# A minibinder against a LysR family regulator

A tryptophan, lying on a strand beside a methionine, gives this site a greasy patch amid arginines, lysines and carboxylates. It belongs to a LysR family transcriptional regulator from Rhodobacterales, the target of a 67-residue minibinder. All structures here are modelled, and each effect comes from comparing predicted interfaces, not from measurement.

Target sequence, possibly a single domain: MQLDWDDIRIFLEVERTGRMNHAAKRMGVSHTTVARRLRQMEERAGCHLFEPTDAGLVLTGAGRAILQTAQDMEGAAGMLSDTLDRHNSAMSGRVRIGAPDGFGNAVLSQFLPQLPLQEPGFEIELVPVPSRHKLWRRDVDIAISLERPETGRLVMRKLIDYDLRLYASPALIDRLGLPDSRDALSHYPFVGYIDELLYTSELDFNHLLLAEPKVVYKATTVKAQMDAVLQGAGLGVLPCFMARGQDLVAVLPDDIGFSRTYWLLFPEDYKQISRIRRVSDFIYERTHAMADVFRFAPQDRQK

Starting binder: GEEEVLDRLRRRVLALLDPLSEDNTFFAVSLSYDPDTGTATAIIYRLTPDGEPDESSENIIRVTESN

Backbone model:
Amino acid sequence: MQLDWDDIRIFLEVERTGRMNHAAKRMGVSHTTVARRLRQMEERAGCHLFEPTDAGLVLTGAGRAILQTAQDMEGAAGMLSDTLDRHNSAMSGRVRIGAPDGFGNAVLSQFLPQLPLQEPGFEIELVPVPSRHKLWRRDVDIAISLERPETGRLVMRKLIDYDLRLYASPALIDRLGLPDSRDALSHYPFVGYIDELLYTSELDFNHLLLAEPKVVYKATTVKAQMDAVLQGAGLGVLPCFMARGQDLVAVLPDDIGFSRTYWLLFPEDYKQISRIRRVSDFIYERTHAMADVFRFAPQDRQK
Amino acid sequence: GEEEVLDRLRRRVLALLDPLSEDNTFFAVSLSYDPDTGTATAIIYRLTPDGEPDESSENIIRVTESN
């Protein structure tokens, strides 16, 4: 049996995307080419590596058996490219970062564009969305994650802890008063996530406060929730780094508070790839240069 | 089920890593689930600054969860 690197590339792209046409697009070839090459690979292997399901193509037992080795080969190829880039004094290439919407938009977007400005040759892709980022599917190269590591082999680095508080606008306070106890919260409207679209239970704060919160406005992004809280639609749990400088009042900030952790992750086979390490370090350094905005501070208690 | 066991393991992993995190500390983490035993396993070790595993026994943490 003879498998070549082109066979492995096709296998990984089909596994990564779950569909032959998506794999073809990512590889810059026709759907017919992907289908033919995959069929030829399975013929050489003497077994099927994929099977169709309602959700797309999934690995067979044989496909799962070779997955880690195929990923290791991809990583080694990345290391070869990185070694040649260091030899040519270029630290360059495309890096895609997946992040939660709040952190991605409010923090990462403020400094990530500086990297290609300072170091030409980088192409940075920020994906700041309220969804899980699949490292095993290679949807992103680096993921910023709240606390849901994938199965498989990952490199993990603690990025930063951040505080959250319950907030009200002056408009809501003028209308309903400032809540003076946890028991009073049952009389207030809330802003929150859409339950069936919530991608992690780590963000289900309203149910940590009340058994049956009255959620009157729901959005998939924390920015949209913050905008609703600012208009007085209800109380909302918001990261302190987003609420800072906004016309918001922390509700019972000594009694009600949360802390969460952002983790930086990438596949273990990328651990030696220079551009991945550079972007990881850049994110870490710039996030920690802003460390004070991630904590609830005395000036945030007033309003 | 499998997702419940994995969720418990994930929480324990992050709880163990948090106090071990220092400036510029990387961990290699291998998470797996064995459906035959209903057991989820994490193997964790520090990476050196060069990106190599520090595989001495005192730097390897093994964590399991079962149904």

Residues numbered up to 67 belong to the binder, and higher numbers to the target. The binder's first strand pairs with the target's backbone at G152, L154 and M156, while its first helix lies over P149 and the tryptophan, W263. Each design is made from, and compared with, the parent sequence, the strongest candidate up to that point.

## 1. D18E and V29A

D18, in the helix, forms a salt bridge with K158 and lies near D161. V29, in the first strand, pairs with the backbone of L154 and rests against M156. The modelled interaction gets much weaker, and no reliable binding arrangement emerges. Alanine may give up both packing and strand propensity, though the longer acid could also be responsible.

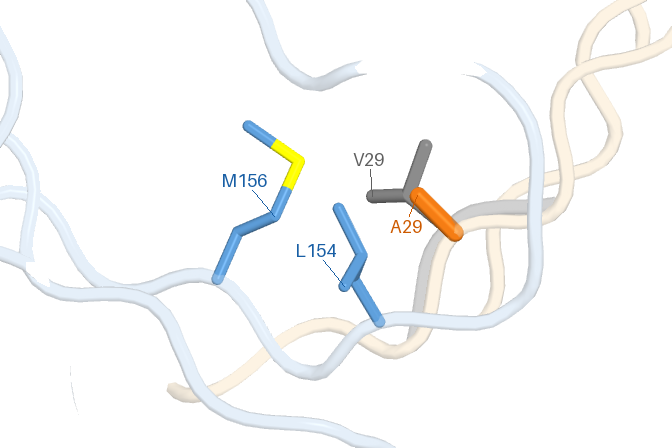
V29A beside L154 and M156, with the old side chain gray, the new one orange and the target's residues blue. Dashes in these pictures mark polar contacts in a single prediction; the text follows the consensus of the predictions, so the two can differ.

## 2. D18L and E22M

D18 again starts from its salt bridge with K158, while E22, in a loop, has no lasting target contact. The design comes out behind in the prediction. L18 lies against K158 and W263, and M22 finds no partner. Hydrophobic contact probably fails to repay the lost charge pair.

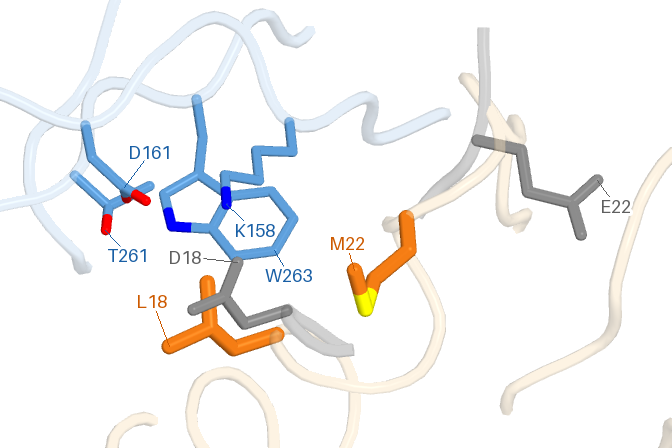
D18L and E22M, shown with K158, D161, T261 and W263.

## 3. E3V and N24S

Helix residue E3 makes no consistent target contact, and loop residue N24 hydrogen-bonds to R157. Predicted binding is essentially unchanged, and the parent sequence stays. V3 remains unengaged, while S24 bonds through backbone to Y284, apparently an even trade of polar contacts.

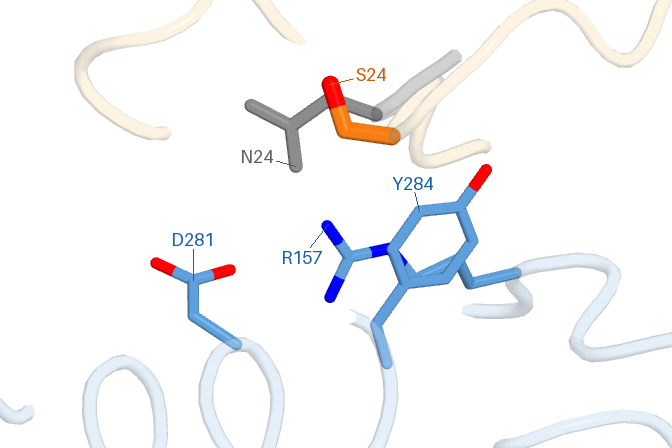
N24S near R157, D281 and Y284.

## 4. L14F and L31W

L14, in the helix, touches E147 and W263. L31, in the first strand, meets P149 and pairs with the backbone of G152. These changes are predicted to impair binding severely, leaving the binder's placement uncertain. Two larger rings may crowd the surface where helix and strand meet the target.

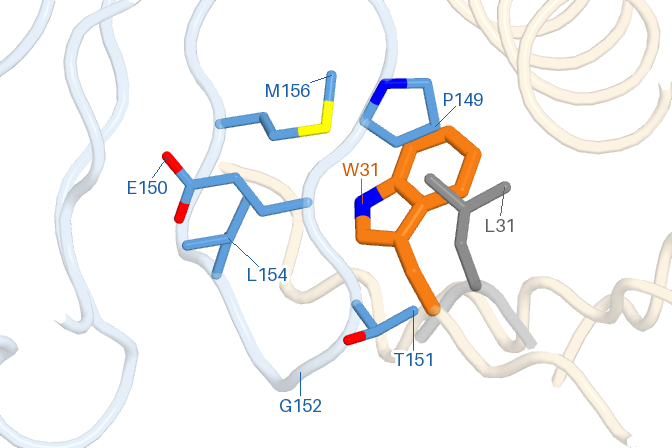
L31W with the target's P149 to G152, L154 and M156.

## 5. F26Q

F26, in the first strand, lies among V155, R157, F266 and R277. This change is predicted to strengthen binding and enters the parent sequence. Q26 keeps contact with V155 and R157 and adds a hydrogen bond to the arginine. Nearby, N24 settles against R157 and gains a backbone hydrogen bond to Y284, although R11 approaches the like-charged R148. A slender, neutral amide seems to suit this partly polar spot better than a ring.

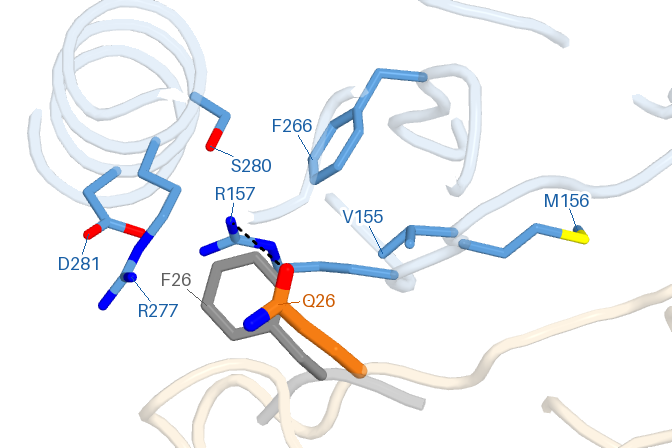
F26Q amid V155, R157, F266 and R277.

## 6. Q26Y and L47F

Q26 touches V155 and hydrogen-bonds to R157, and L47, in the second strand, also touches V155. The modelled interaction gets weaker. Y26 reaches F266 and R277 and bonds to R157, S280 and D281, while F47 extends to K271. However, N24 loses its packing against R157 and Y284, and E52 its bond to Q272. The rings may win their contacts by displacing their neighbours.

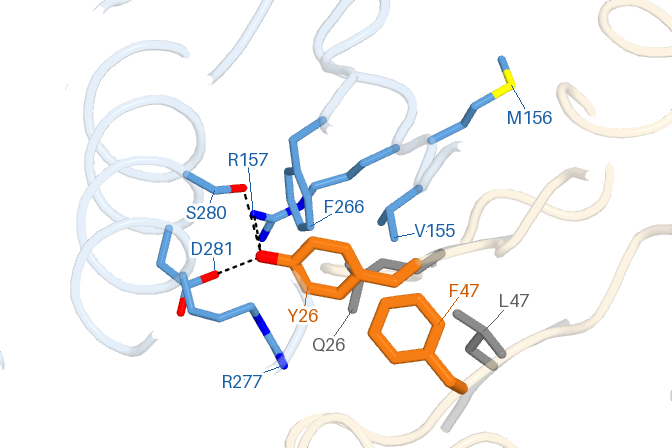
Q26Y and L47F, with V155, R157, F266, R277, S280 and D281.

## 7. F27Q and L47F

F27, in the first strand, pairs with M156 through backbone alone, and L47 sits against V155. The design falls far behind in the prediction, with no dependable model of the complex. Glutamine could make the same backbone bond, so the F27 ring may support the binder's own fold. F47, common to this design and the previous one, may contribute too.

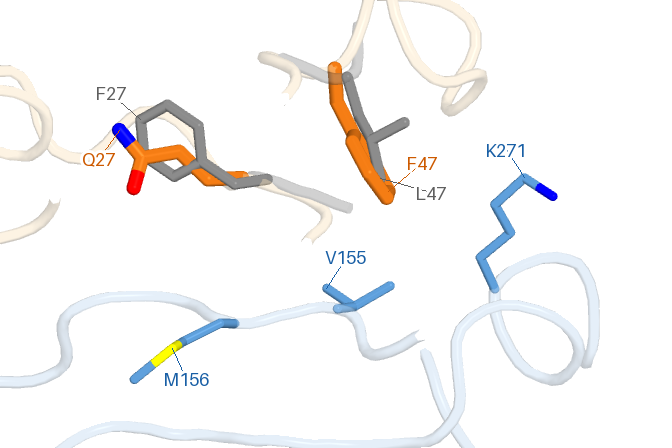
F27Q and L47F near V155, M156 and K271.

## 8. L14F and A28R

L14 rests on W263, and A28, in the first strand, only grazes L154, V155 and E268. The pair is predicted to weaken binding. F14 touches R148, M156 and W263, while R28 forms a salt bridge with E268 but sits near the positive R153. Hydrogen bonds from Q26 to R157 and from Y45 to E268 disappear. Added bulk and repulsion plausibly outweigh the new bridge.

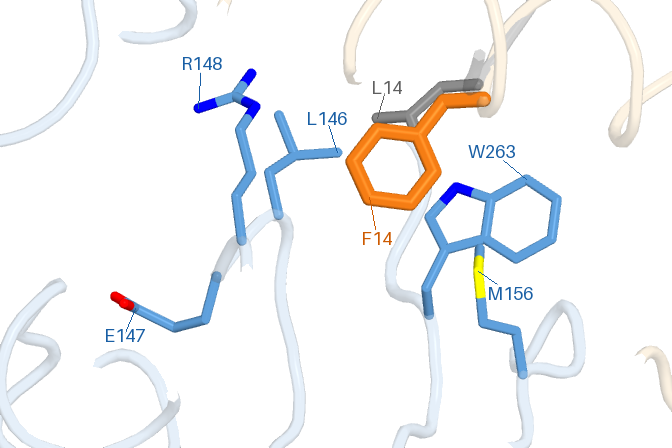
L14F among E147, R148, M156 and W263.

## 9. L31I and G51M

L31 meets P149 and the backbone of G152, while G51, in a loop, just brushes K271 and Q272. The modelled interaction gets stronger, and both changes are carried forward. I31 keeps the leucine's contacts and adds T151, which L6 leaves and R10 now hydrogen-bonds. M51 spreads across V155, F266, K271 and R277. Backbone hydrogen bonds appear from M51 to K271, P49 to R277 and D50 to Q272. Methionine probably fills space that glycine left empty, but the changes are not tested separately here.

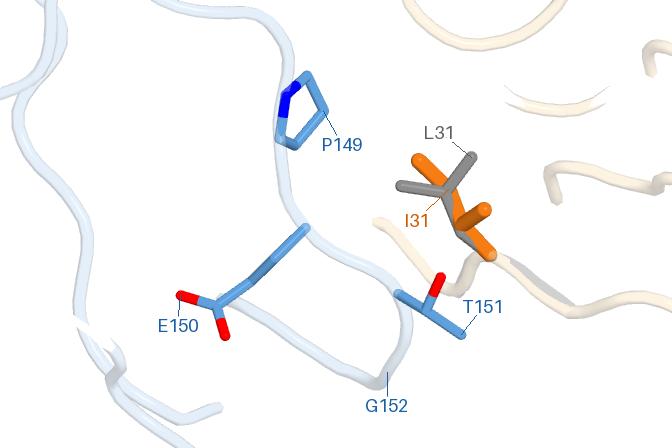
L31I beside the target's P149 to G152, with the old binder superimposed on the new pose.

## 10. L14A and Q26I

L14 touches R148, P149 and W263, and Q26 contacts V155 and bonds to R157. Predicted binding weakens sharply. A14 reaches only R148, and I26 only R157, without the hydrogen bond. R10 also loses its packing against P149, and M51 its contact with F266 and bond to K271. Uncovering the tryptophan while removing the amide likely loosens helix and strand together.

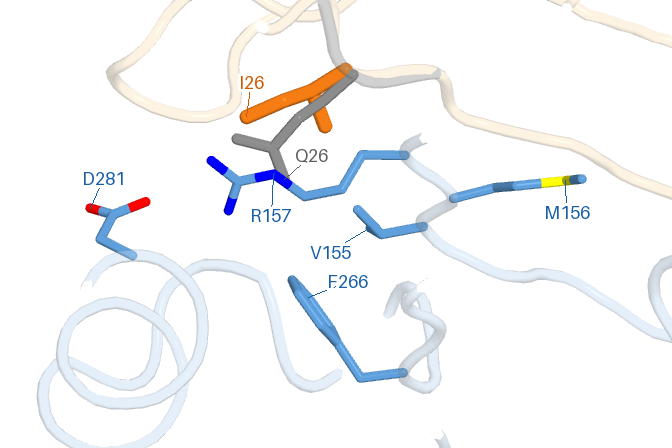
Q26I with V155, R157, F266 and D281.

## 11. Q26E and I31L

Q26 offers R157 a neutral hydrogen-bonding partner, and I31 lies against P149 and T151. This design comes out behind in the prediction. E26 forms salt bridges with R157 and R277 but approaches the negative D281. L31 keeps the isoleucine's contacts, though R10 loses its bond to T151 as L6 returns there. Repulsion and the cost of desolvating a carboxylate may cancel the bridges, or leucine may fit less well.

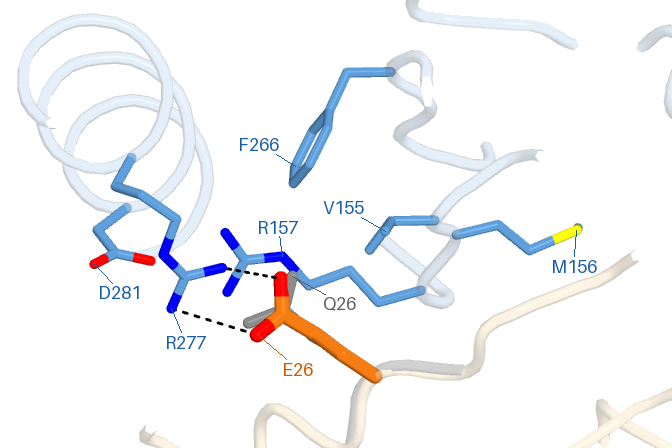
Q26E among V155, R157, R277 and D281.

## 12. P53K and N59Q

Neither P53, in a loop, nor N59, in the third strand, has a persistent target contact. The changes are predicted to improve binding, and both join the parent sequence. K53 forms a salt bridge with E268, while Q59 has no target partner. The charge pair is the likelier cause, although neither change is tested alone.

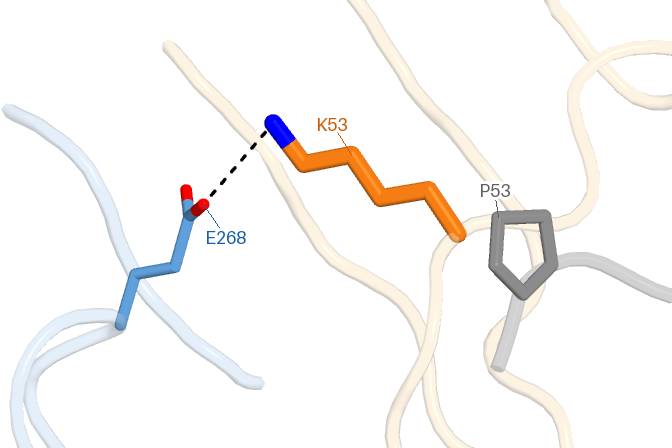
P53K and the target's E268.

## 13. F27A

F27 contributes a backbone hydrogen bond to M156. The modelled interaction gets weaker. A27 keeps that bond and Y45 gains one to E268, but the bonds from N24 to Y284, Q26 to R157 and M51 to K271 are lost. As in design 7, the ring seems to matter indirectly, perhaps by holding the binder in shape.

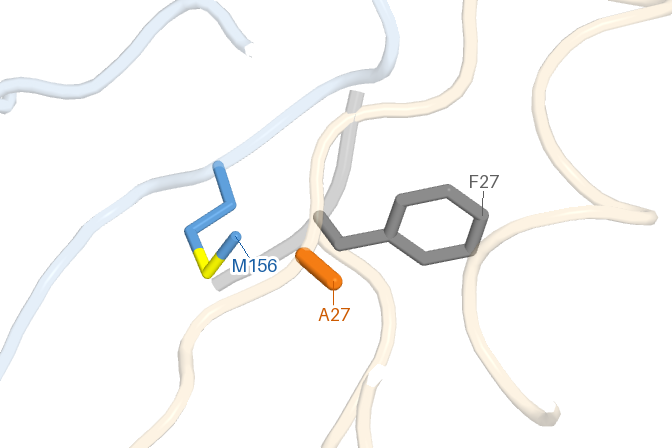
F27A opposite M156.

## 14. L6V

L6, in the helix, now only skims T151. The prediction is about level, so leucine stays. V6 touches E150, while R10, L14 and I31 lose contacts with P149. These shifts do not explain why so little changes overall.

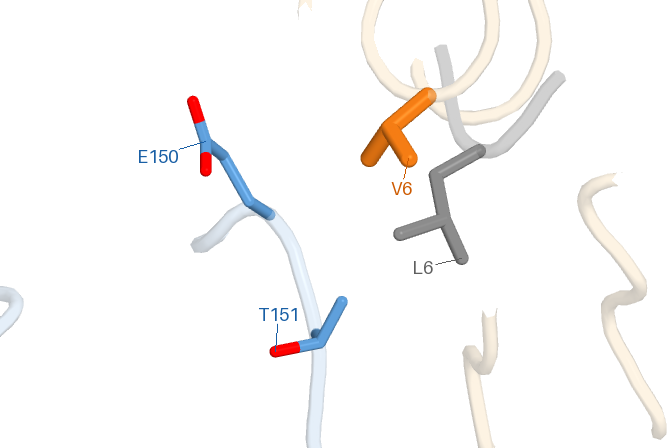
L6V near E150 and T151.

## 15. Q26F and A28S

Q26 touches V155 and bonds to R157, while A28 lightly meets L154 and E268. The changes are predicted to impair binding. F26 contacts V155, R157 and F266 without that bond, S28 hydrogen-bonds to E268, and M51 leaves V155. In keeping with design 5, losing the amide is the likely cost, though serine may share in it.

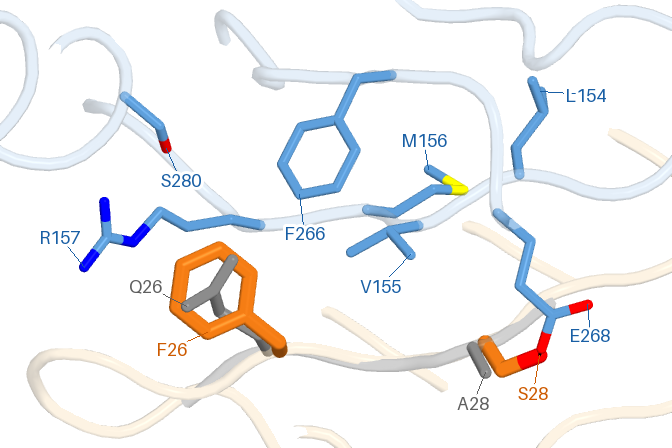
Q26F and A28S, with L154, V155, R157, F266 and E268.

## The resulting binder

Design 12 is the best overall, combining F26Q, L31I, G51M, P53K and N59Q. It comes out far ahead of the start in the prediction, and its interface is modelled with confidence.

Final sequence: GEEEVLDRLRRRVLALLDPLSEDNTQFAVSISYDPDTGTATAIIYRLTPDMEKDESSEQIIRVTESN

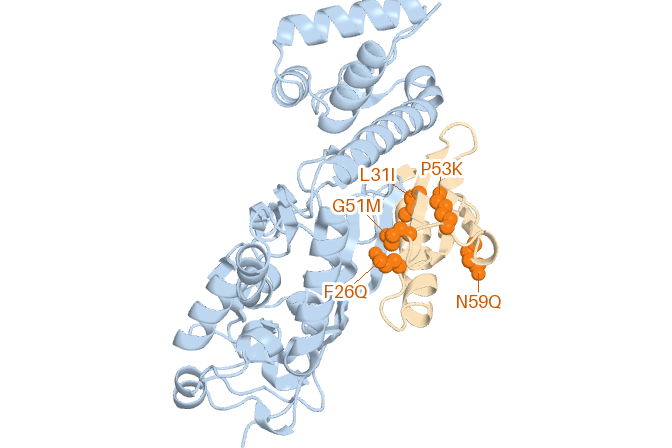
The final complex, with the target pale blue, the binder pale orange and side chains that differ from the start as orange spheres.

## What this target wants

The predictions favor a strand that pairs with M156, L154 and G152 through positions 27, 29 and 31, with a supporting phenylalanine at 27 and branched hydrophobic side chains at 29 and 31. Along the helix, they favor leucines at 14 and 17 over W263, arginine at 10 beside P149 and T151, and aspartate at 18 facing K158. R157 is best met by a neutral glutamine at 26, the one gain traced to a single change. Loop residues add reach, with methionine at 51 across V155, K271 and R277, and lysine at 53 opposite E268.

The predictions disfavor shrinking F27 and, on the evidence of paired changes, rings at 14, 31 or 47, alanine at 14 or 29, and bulky or acidic side chains at 26. New contacts are a poor bargain in these models when they cost neighbouring hydrogen bonds or bring like charges together.